Scientist: The target is an HTH arsR-type domain-containing protein: MNAMDVALICKALGDANRLEIVQMLSDGEKCGCKLLERFEITQPTLSHHMKILVGCGLVNDRKEGKWHHYSLNCETLMNYKHFIESLTCLGCGDGDCCK
The starting nanobody, numbered sequentially along the chain, is: QVQLVESGGGLVQAGGSLRLSCAASGRTSDIAAMGWFRQAPGKEREIVGAIMSVDSKTYYADSVRGRVTISRDYAQNTVYLQMNSLKPEDTAVYYCAAIDLDRGLSGWEEDDFAYWGQGTQVTVSS

Predicted structure:
Amino acid sequence: MNAMDVALICKALGDANRLEIVQMLSDGEKCGCKLLERFEITQPTLSHHMKILVGCGLVNDRKEGKWHHYSLNCETLMNYKHFIESLTCLGCGDGDCCK
Amino acid sequence: QVQLVESGGGLVQAGGSLRLSCAASGRTSDIAAMGWFRQAPGKEREIVGAIMSVDSKTYYADSVRGRVTISRDYAQNTVYLQMNSLKPEDTAVYYCAAIDLDRGLSGWEEDDFAYWGQGTQVTVSS
């Protein structure tokens, strides 16, 4: 996963509702109706958020008739976290400014 | 703000192969996915397949499954459609299209795609 991929994911996570949706999906697949119960937003607004999360690769959308079931893409999430974890300020001793 | 330019169309015999290219330029860092549509004379435009930016996950329509491969060159912002075992019914104008992250993705619907190329003609003779 490169910096361009990570930047796309960061843009998708740049919204408080989308961050909370990702948190809600951490314990398993949920239908759109269950996600709506958590938020004071409209169905079109939730649908918009889910399209963004699916578009960046973090969320899988499983359609069952007219129902949408959302789950996290664990491989994408793991790769994203690994890239973010590589961002460090351990090199502040030799002229670096992290202190 | 994204421009898409297709190339590689032309005339090919049935059973033959053809590779289409789509070069993206402009604000390409916000592209969530790129794909290919086609429209045969007198028919509705239909998806052929697509590829996601982040995980390279691909989608193929049932009508072409097993006969096409979508790949990409990240350095050149280019997506390819390799078509094999071509049939006369594959004759169509082929369009490159792209999904902007701000619009997002819901099941590879035509409405998900924000940017479109001008199209390239593919003709398969019997």

Colleague: Every structure and outcome here comes from computer prediction, with nothing measured in a lab.

Scientist: What does glycine in place of Leu105, in the binder's CDR3, do to complex formation?

Colleague: It is predicted to disfavour it. Leu105 rests against target Val54 and makes a backbone-to-backbone hydrogen bond with target Lys51. Glycine loses both, perhaps because it has no side chain to anchor the loop. The starting design remains our template, the best so far.

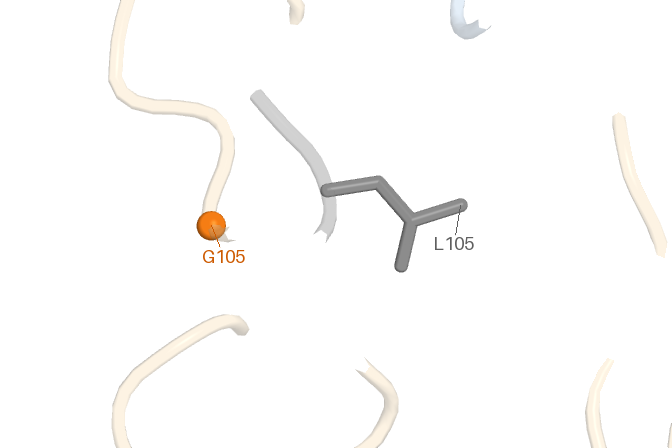
Glycine in place of Leu105, with the old binder laid onto the new pose and no target residue near enough to draw; close-ups show old side chains gray, new ones orange and target residues blue. The close-ups each come from a single predicted structure, whose polar contacts are dashed; the text goes by what most predictions agree on, which may be fewer bonds.

Scientist: If the template acquires aspartate in place of Gly107, in CDR3, which way does binding move?

Colleague: Upward, most likely, and this becomes the template. Like the glycine, Asp107 only grazes target Lys63, but binder Ser106 gains a backbone hydrogen bond to that lysine. A negative charge near it plausibly helps too.

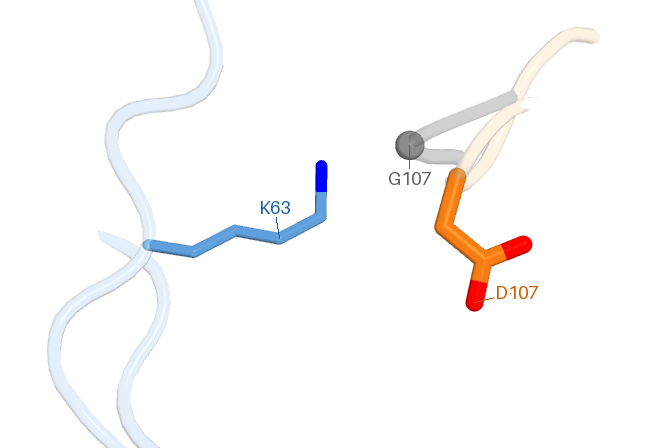
Aspartate in place of Gly107, with target Lys63.

Scientist: Does the binder stick better with lysine in place of Ser29, tyrosine in place of Val54, and glycine in place of both Asp102 and Leu105?

Colleague: No, predicted binding is far worse, and no reliable pose emerges. In the template, CDR2's Val54 nestles among target Asp5, Leu8, Ile9 and Cys56, where tyrosine may be too bulky. The glycine at 105 is already unfavourable alone, though, so blame cannot be assigned.

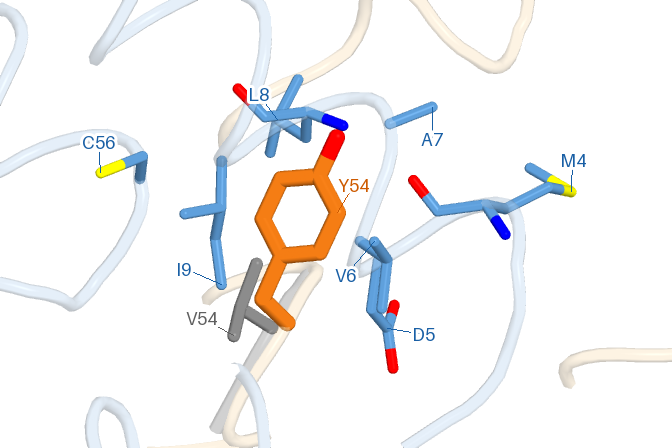
Tyrosine in place of binder Val54, laid onto the earlier pose, with target residues including Asp5, Leu8, Ile9 and Cys56.

Scientist: Assume isoleucine in place of Ala32, threonine in place of Asp55 and glutamate in place of Asp102. Is binding predicted to drop?

Colleague: No, it is predicted to rise, so all three are carried forward. In CDR1, Ile32 keeps alanine's contact with target Gly55 and also reaches target Leu8. In CDR2, Thr55 trades a hydrogen bond to target Asn73 for contact with target Gly57, while CDR3's Glu102 stays peripheral. Binder Val54 and Leu101 shed some contacts. Better hydrophobic filling by Ile32 is plausible, but this step does not isolate it.

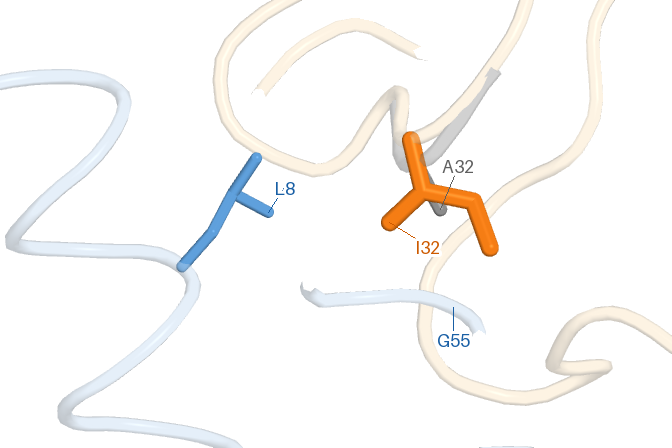
Isoleucine in place of Ala32, with target Leu8 and Gly55.

Scientist: What is the forecast for complex formation with alanine in place of the binder's Val54?

Colleague: It is predicted to be strongly disfavoured. Valine fits against target Asp5, Leu8 and Cys56, whereas alanine loses Leu8 and only skims the others. Binder Ser53 gains a hydrogen bond to Asp5, which apparently cannot repay the lost packing.

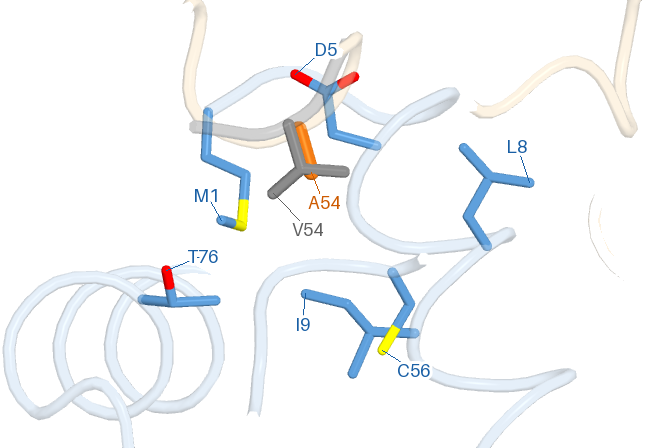
Alanine in place of binder Val54, with target residues including Asp5, Leu8 and Cys56.

Scientist: Suppose we have serine in place of Ile32, lysine in place of Leu101, tyrosine in place of Glu102 and glutamine in place of Gly104. Where does binding go?

Colleague: Sharply downward, most likely, and the complex cannot be placed with confidence. In the template, Ile32 and CDR3's Leu101 both cover target Leu8, and Leu101 also meets target Lys11 and Ile52. Polar replacements probably suit that greasy patch poorly, though the other substitutions may contribute.

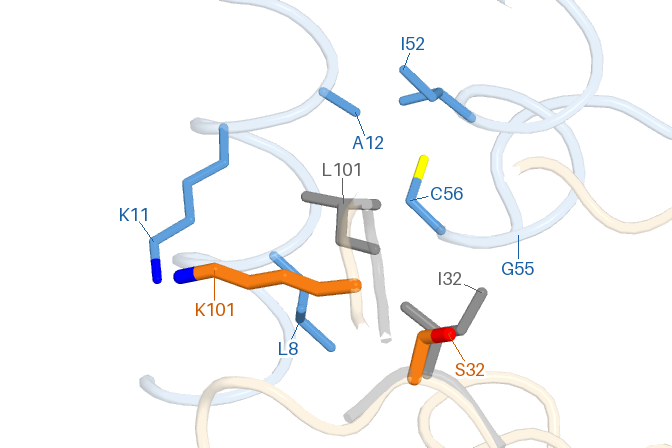
Lysine in place of Leu101 and serine in place of Ile32, laid onto the earlier pose, with target residues including Leu8, Lys11 and Ile52.

Scientist: Do tyrosine in place of Ile32, alanine in place of Lys57 and aspartate in place of Ser106 improve binding?

Colleague: No, they are predicted to make it much worse. Tyr32 reaches further, to target Ile52 and Cys56, and Asp106 forms a salt bridge with target Lys51. But binder Leu101 loses Ile52, binder Leu105 loses target Val54, and CDR2's position 57 gives up its hydrogen bond to target Asn60. The new contacts may come at the expense of more useful ones.

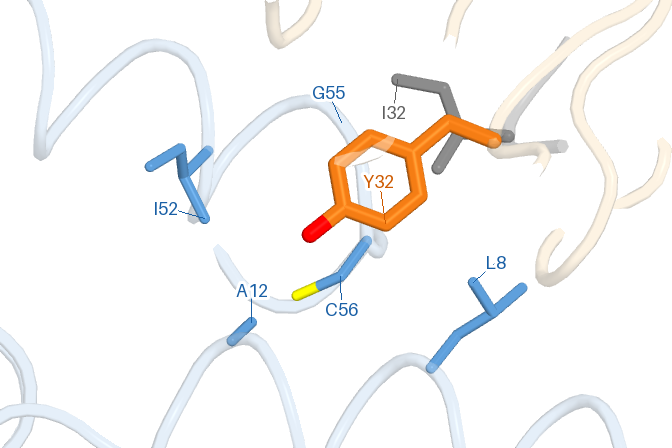
Tyrosine in place of Ile32, with target residues including Leu8, Ile52, Gly55 and Cys56.

Scientist: Take serine in place of Thr55, valine in place of Leu101, asparagine in place of Arg103 and glycine in place of Ser106. Is a drop expected?

Colleague: Yes, a large one. Ser55 lets go of target Gly57, the shorter Val101 no longer reaches target Ile52, and Gly106 loosens the contact with target Lys51. Position 103 stays marginal. Thinner packing is a likely cause, with no single substitution singled out.

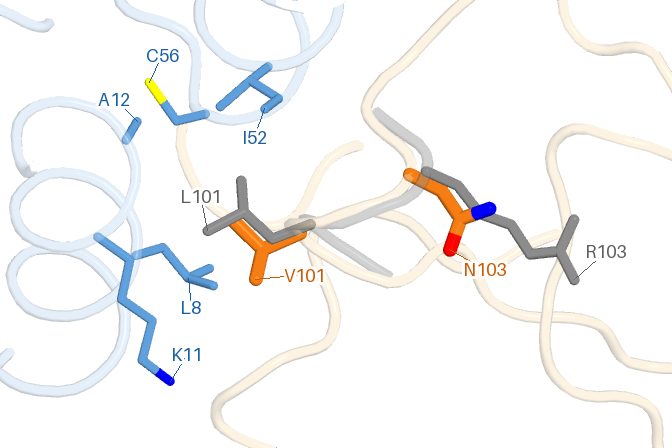
Valine in place of Leu101 and asparagine in place of Arg103, with target residues including Leu8, Lys11 and Ile52.

Scientist: How does complex formation respond to glutamine in place of Gly104 alone?

Colleague: It is predicted to be heavily disfavoured. This CDR3 glycine lies lightly against target Lys51 and Ile52. Glutamine presses on Lys51, while binder Leu105 loses its backbone hydrogen bond and its hold on target Val54, and binder Ser106 slips off Lys51. The loop seems to need glycine's small size or backbone freedom.

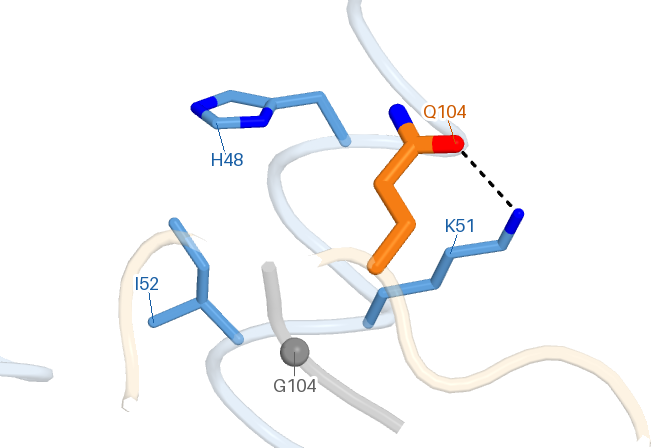
Glutamine in place of Gly104, with target His48, Lys51 and Ile52.

Scientist: With glycine in place of Thr55, aspartate in place of Glu102, isoleucine in place of Leu105 and glutamate in place of Asp107, which direction does binding take?

Colleague: Downward, most likely. In the current template, Asp107 forms a salt bridge with target Lys63, and glutamate preserves it. Ile105 keeps leucine's contacts and Asp102 stays peripheral. However, binder position 55 leaves target Gly57 and binder Leu101 leaves target Ile52, which may explain the decline.

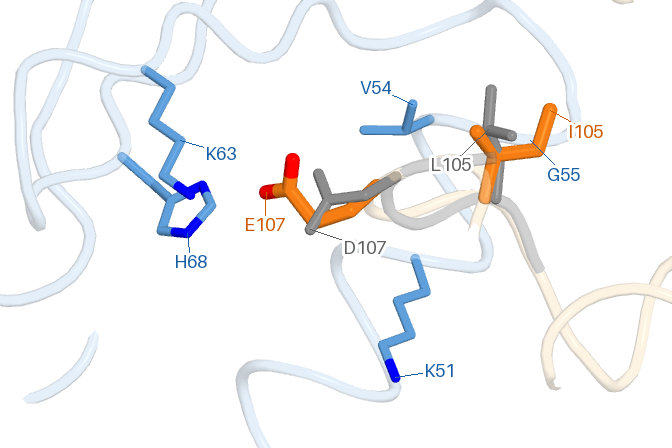
Isoleucine in place of Leu105 and glutamate in place of Asp107, with target residues including Lys51, Val54 and Lys63.

Scientist: Does isoleucine in place of Leu105, by itself, make the binder stick better?

Colleague: No, predicted binding stays roughly level, so the template keeps leucine. Isoleucine retains the backbone bond to target Lys51 and the contact with target Val54, adding target Gly55. Either branched hydrophobic residue seems to serve, which points to the other substitutions for the previous step's decline.

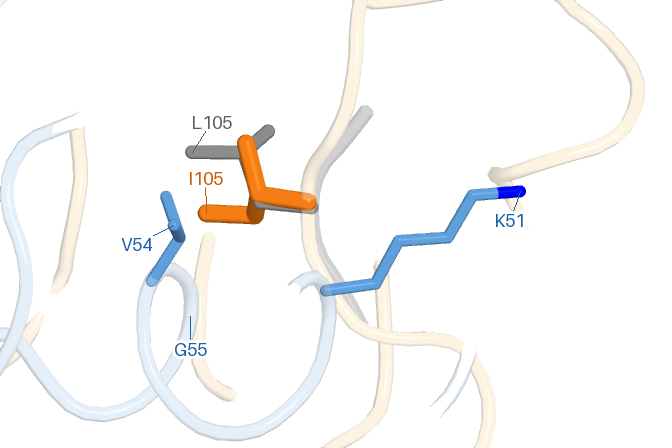
Isoleucine in place of Leu105, with target Lys51, Val54 and Gly55.

Scientist: Assume glutamine in place of Ser53, serine in place of Gly104 and asparagine in place of Asp107. Does predicted binding fall?

Colleague: Yes, steeply. CDR2's Gln53 gains a hydrogen bond to target Asp5 and contact with target Leu8, but neutral Asn107 loses the salt bridge to target Lys63. Binder Leu105 and Ser106 also lose the same contacts as with glutamine at 104, suggesting that even serine is too much there.

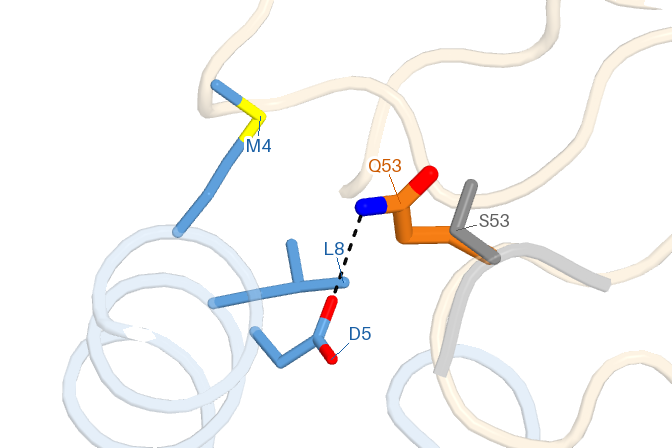
Glutamine in place of Ser53, with target Met4, Asp5 and Leu8.

Scientist: What does aspartate in place of Met52, in CDR2, mean for complex formation?

Colleague: It is predicted to be strongly disfavoured, with no trustworthy pose. Methionine lies beside target Gly55, where the surface is largely backbone. A carboxylate there may be costly to strip of water and repelled by backbone oxygens.

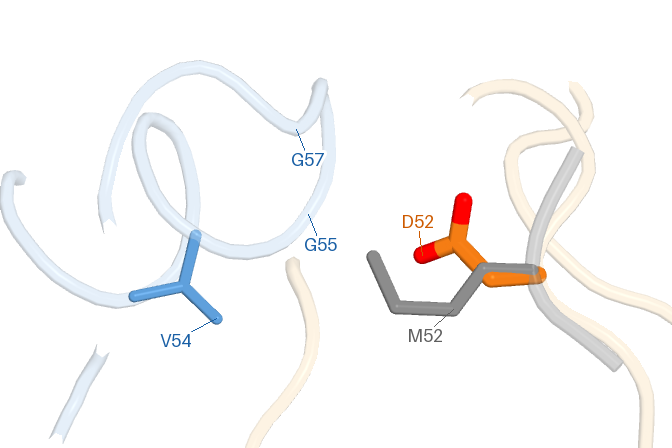
Aspartate in place of Met52, with target Val54, Gly55 and Gly57.

Scientist: If the template gains arginine in place of Ser53, where does binding head?

Colleague: Upward, most likely, giving a new template. Serine only brushes target Asp5. Arginine forms a salt bridge with it, hydrogen-bonds to the backbone of target Met4 and lies along target Leu8. Its long stem and charged tip appear to suit this partly oily, partly acidic helix.

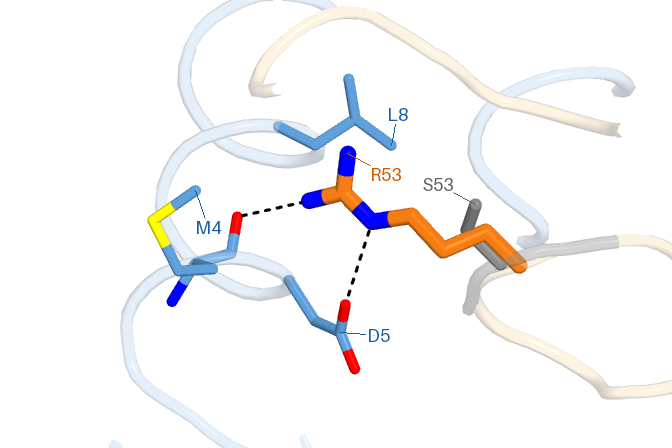
Arginine in place of Ser53, with target Met4, Asp5 and Leu8.

Scientist: Is binding any better with isoleucine in place of Met34, in CDR1?

Colleague: No, it is predicted to stay about the same. Neither residue makes lasting contact with the target, and the template keeps methionine.

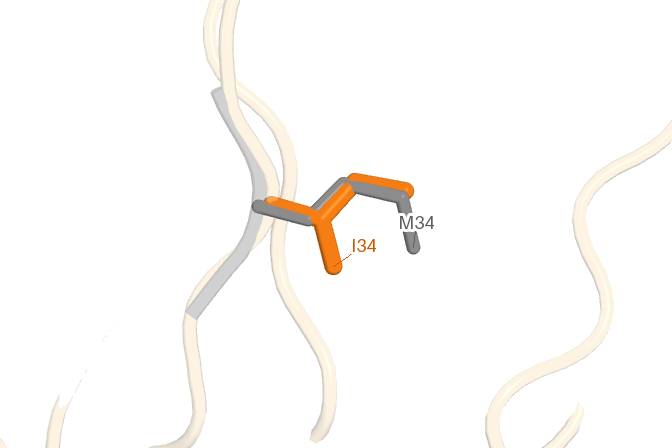
Isoleucine in place of Met34, with no target residue near enough to draw.

Scientist: Given histidine in place of Ile32, should we expect binding to drop?

Colleague: Yes, it is predicted to drop. Histidine still meets target Leu8 and Gly55, and even adds a hydrogen bond to the Gly55 backbone. The contacts alone do not explain the loss, but a polar ring may suit Leu8 less well than isoleucine does.

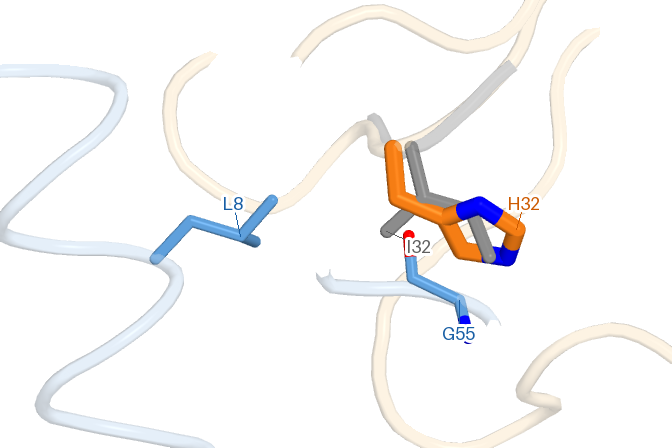
Histidine in place of Ile32, with target Leu8 and Gly55.

Scientist: How does complex formation fare with glutamine in place of Met52, glycine in place of Ser106, and glutamate in place of both Asp111 and Asp112?

Colleague: It is predicted to be favoured, and all four enter the template. Met52 by now only skims the target, whereas Gln52 hydrogen-bonds to the backbone of target Val54 and Gly55. Unlike aspartate, its neutral amide can donate such bonds. Gly106 gives up serine's contact with target Lys51 and backbone bond to target Lys63, and the CDR3 glutamates make no steady contact. Gln52 is the likeliest contributor, though it is not tested alone.

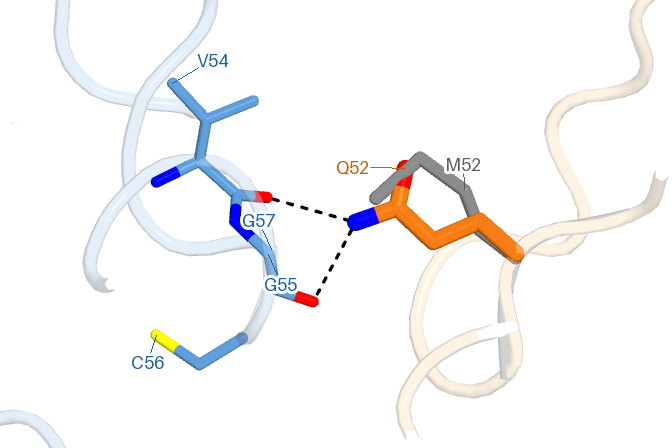
Glutamine in place of Met52, with target Val54, Gly55, Cys56 and Gly57.

Scientist: Imagine arginine in place of Ser29, serine in place of Arg53 and aspartate in place of Gly104. Which way does binding shift?

Colleague: Far downward, most likely. Ser53 surrenders arginine's grip on target Met4, Asp5 and Leu8, while CDR1's Arg29 stays marginal. Asp104 presses on target Lys51, and binder Leu101 loses target Leu8, Ala12 and Ile52. New contacts, including a salt bridge from binder Arg72 to Asp5, apparently do not compensate.

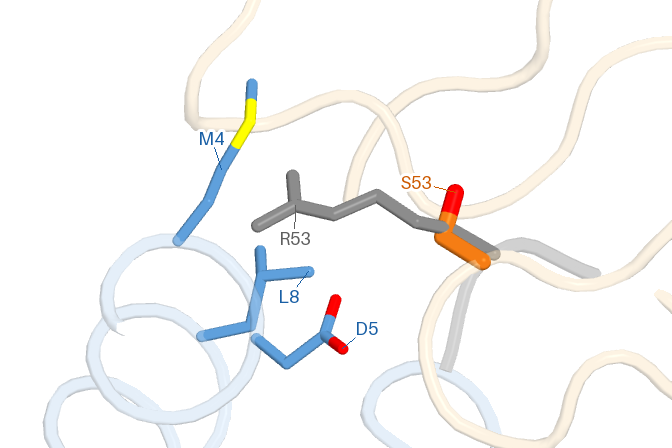
Serine in place of Arg53, with target Met4, Asp5 and Leu8.

Scientist: Does alanine in place of Gly106 tighten binding?

Colleague: No, predicted binding is essentially unchanged, so glycine stays. Alanine restores the contact with target Lys51 and the backbone bond to target Lys63, suggesting that these add little in this template.

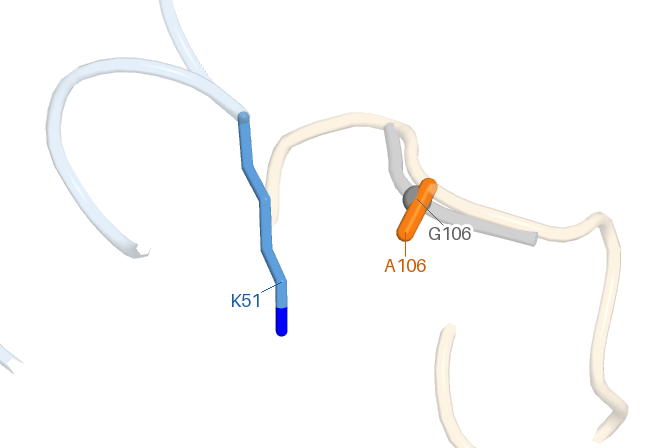
Alanine in place of Gly106, with target Lys51.

Scientist: Which design comes out best overall?

Colleague: The template that gains Gln52. It has a confidently modelled interface and is predicted to bind far better than the start: QVQLVESGGGLVQAGGSLRLSCAASGRTSDIIAMGWFRQAPGKEREIVGAIQRVTSKTYYADSVRGRVTISRDYAQNTVYLQMNSLKPEDTAVYYCAAIDLERGLGDWEEEEFAYWGQGTQVTVSS

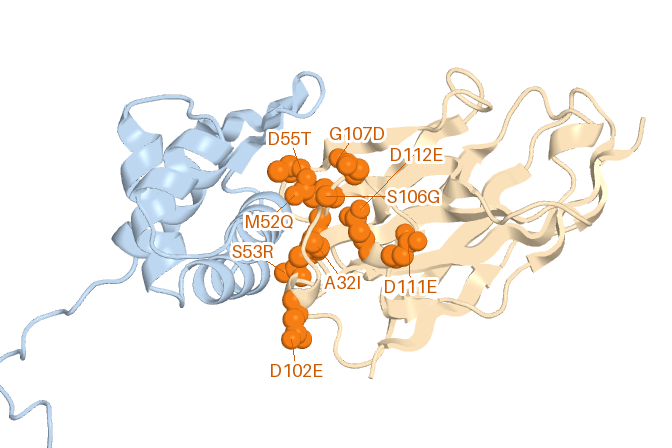
The whole final complex, with the target pale blue, the binder pale orange and side chains that differ from the start as orange spheres.

Scientist: So what does this target want from a binder?

Colleague: The predictions favour aliphatic side chains on its helices: binder Ile32 and Leu101 over target Leu8, binder Val54 against target Asp5 and Cys56, and leucine or isoleucine at 105 against target Val54. Glycine at 104 appears to let that part of CDR3 settle and bond to the backbone of target Lys51.

Around this core they favour matched charges, pairing binder Arg53, Asp30 and Asp107 with target Asp5, Lys11 and Lys63 respectively. In the final model, binder Gln52 bonds to exposed target backbone, binder Thr55 covers target Gly57, and framework Tyr74 hydrogen-bonds to target Asn2 and Asp5.

They disfavour shrinking binder Val54 or Leu105, aspartate at 52, histidine at 32 and every side chain tried at 104. Extra contacts are a poor guide when they disturb the packing already there.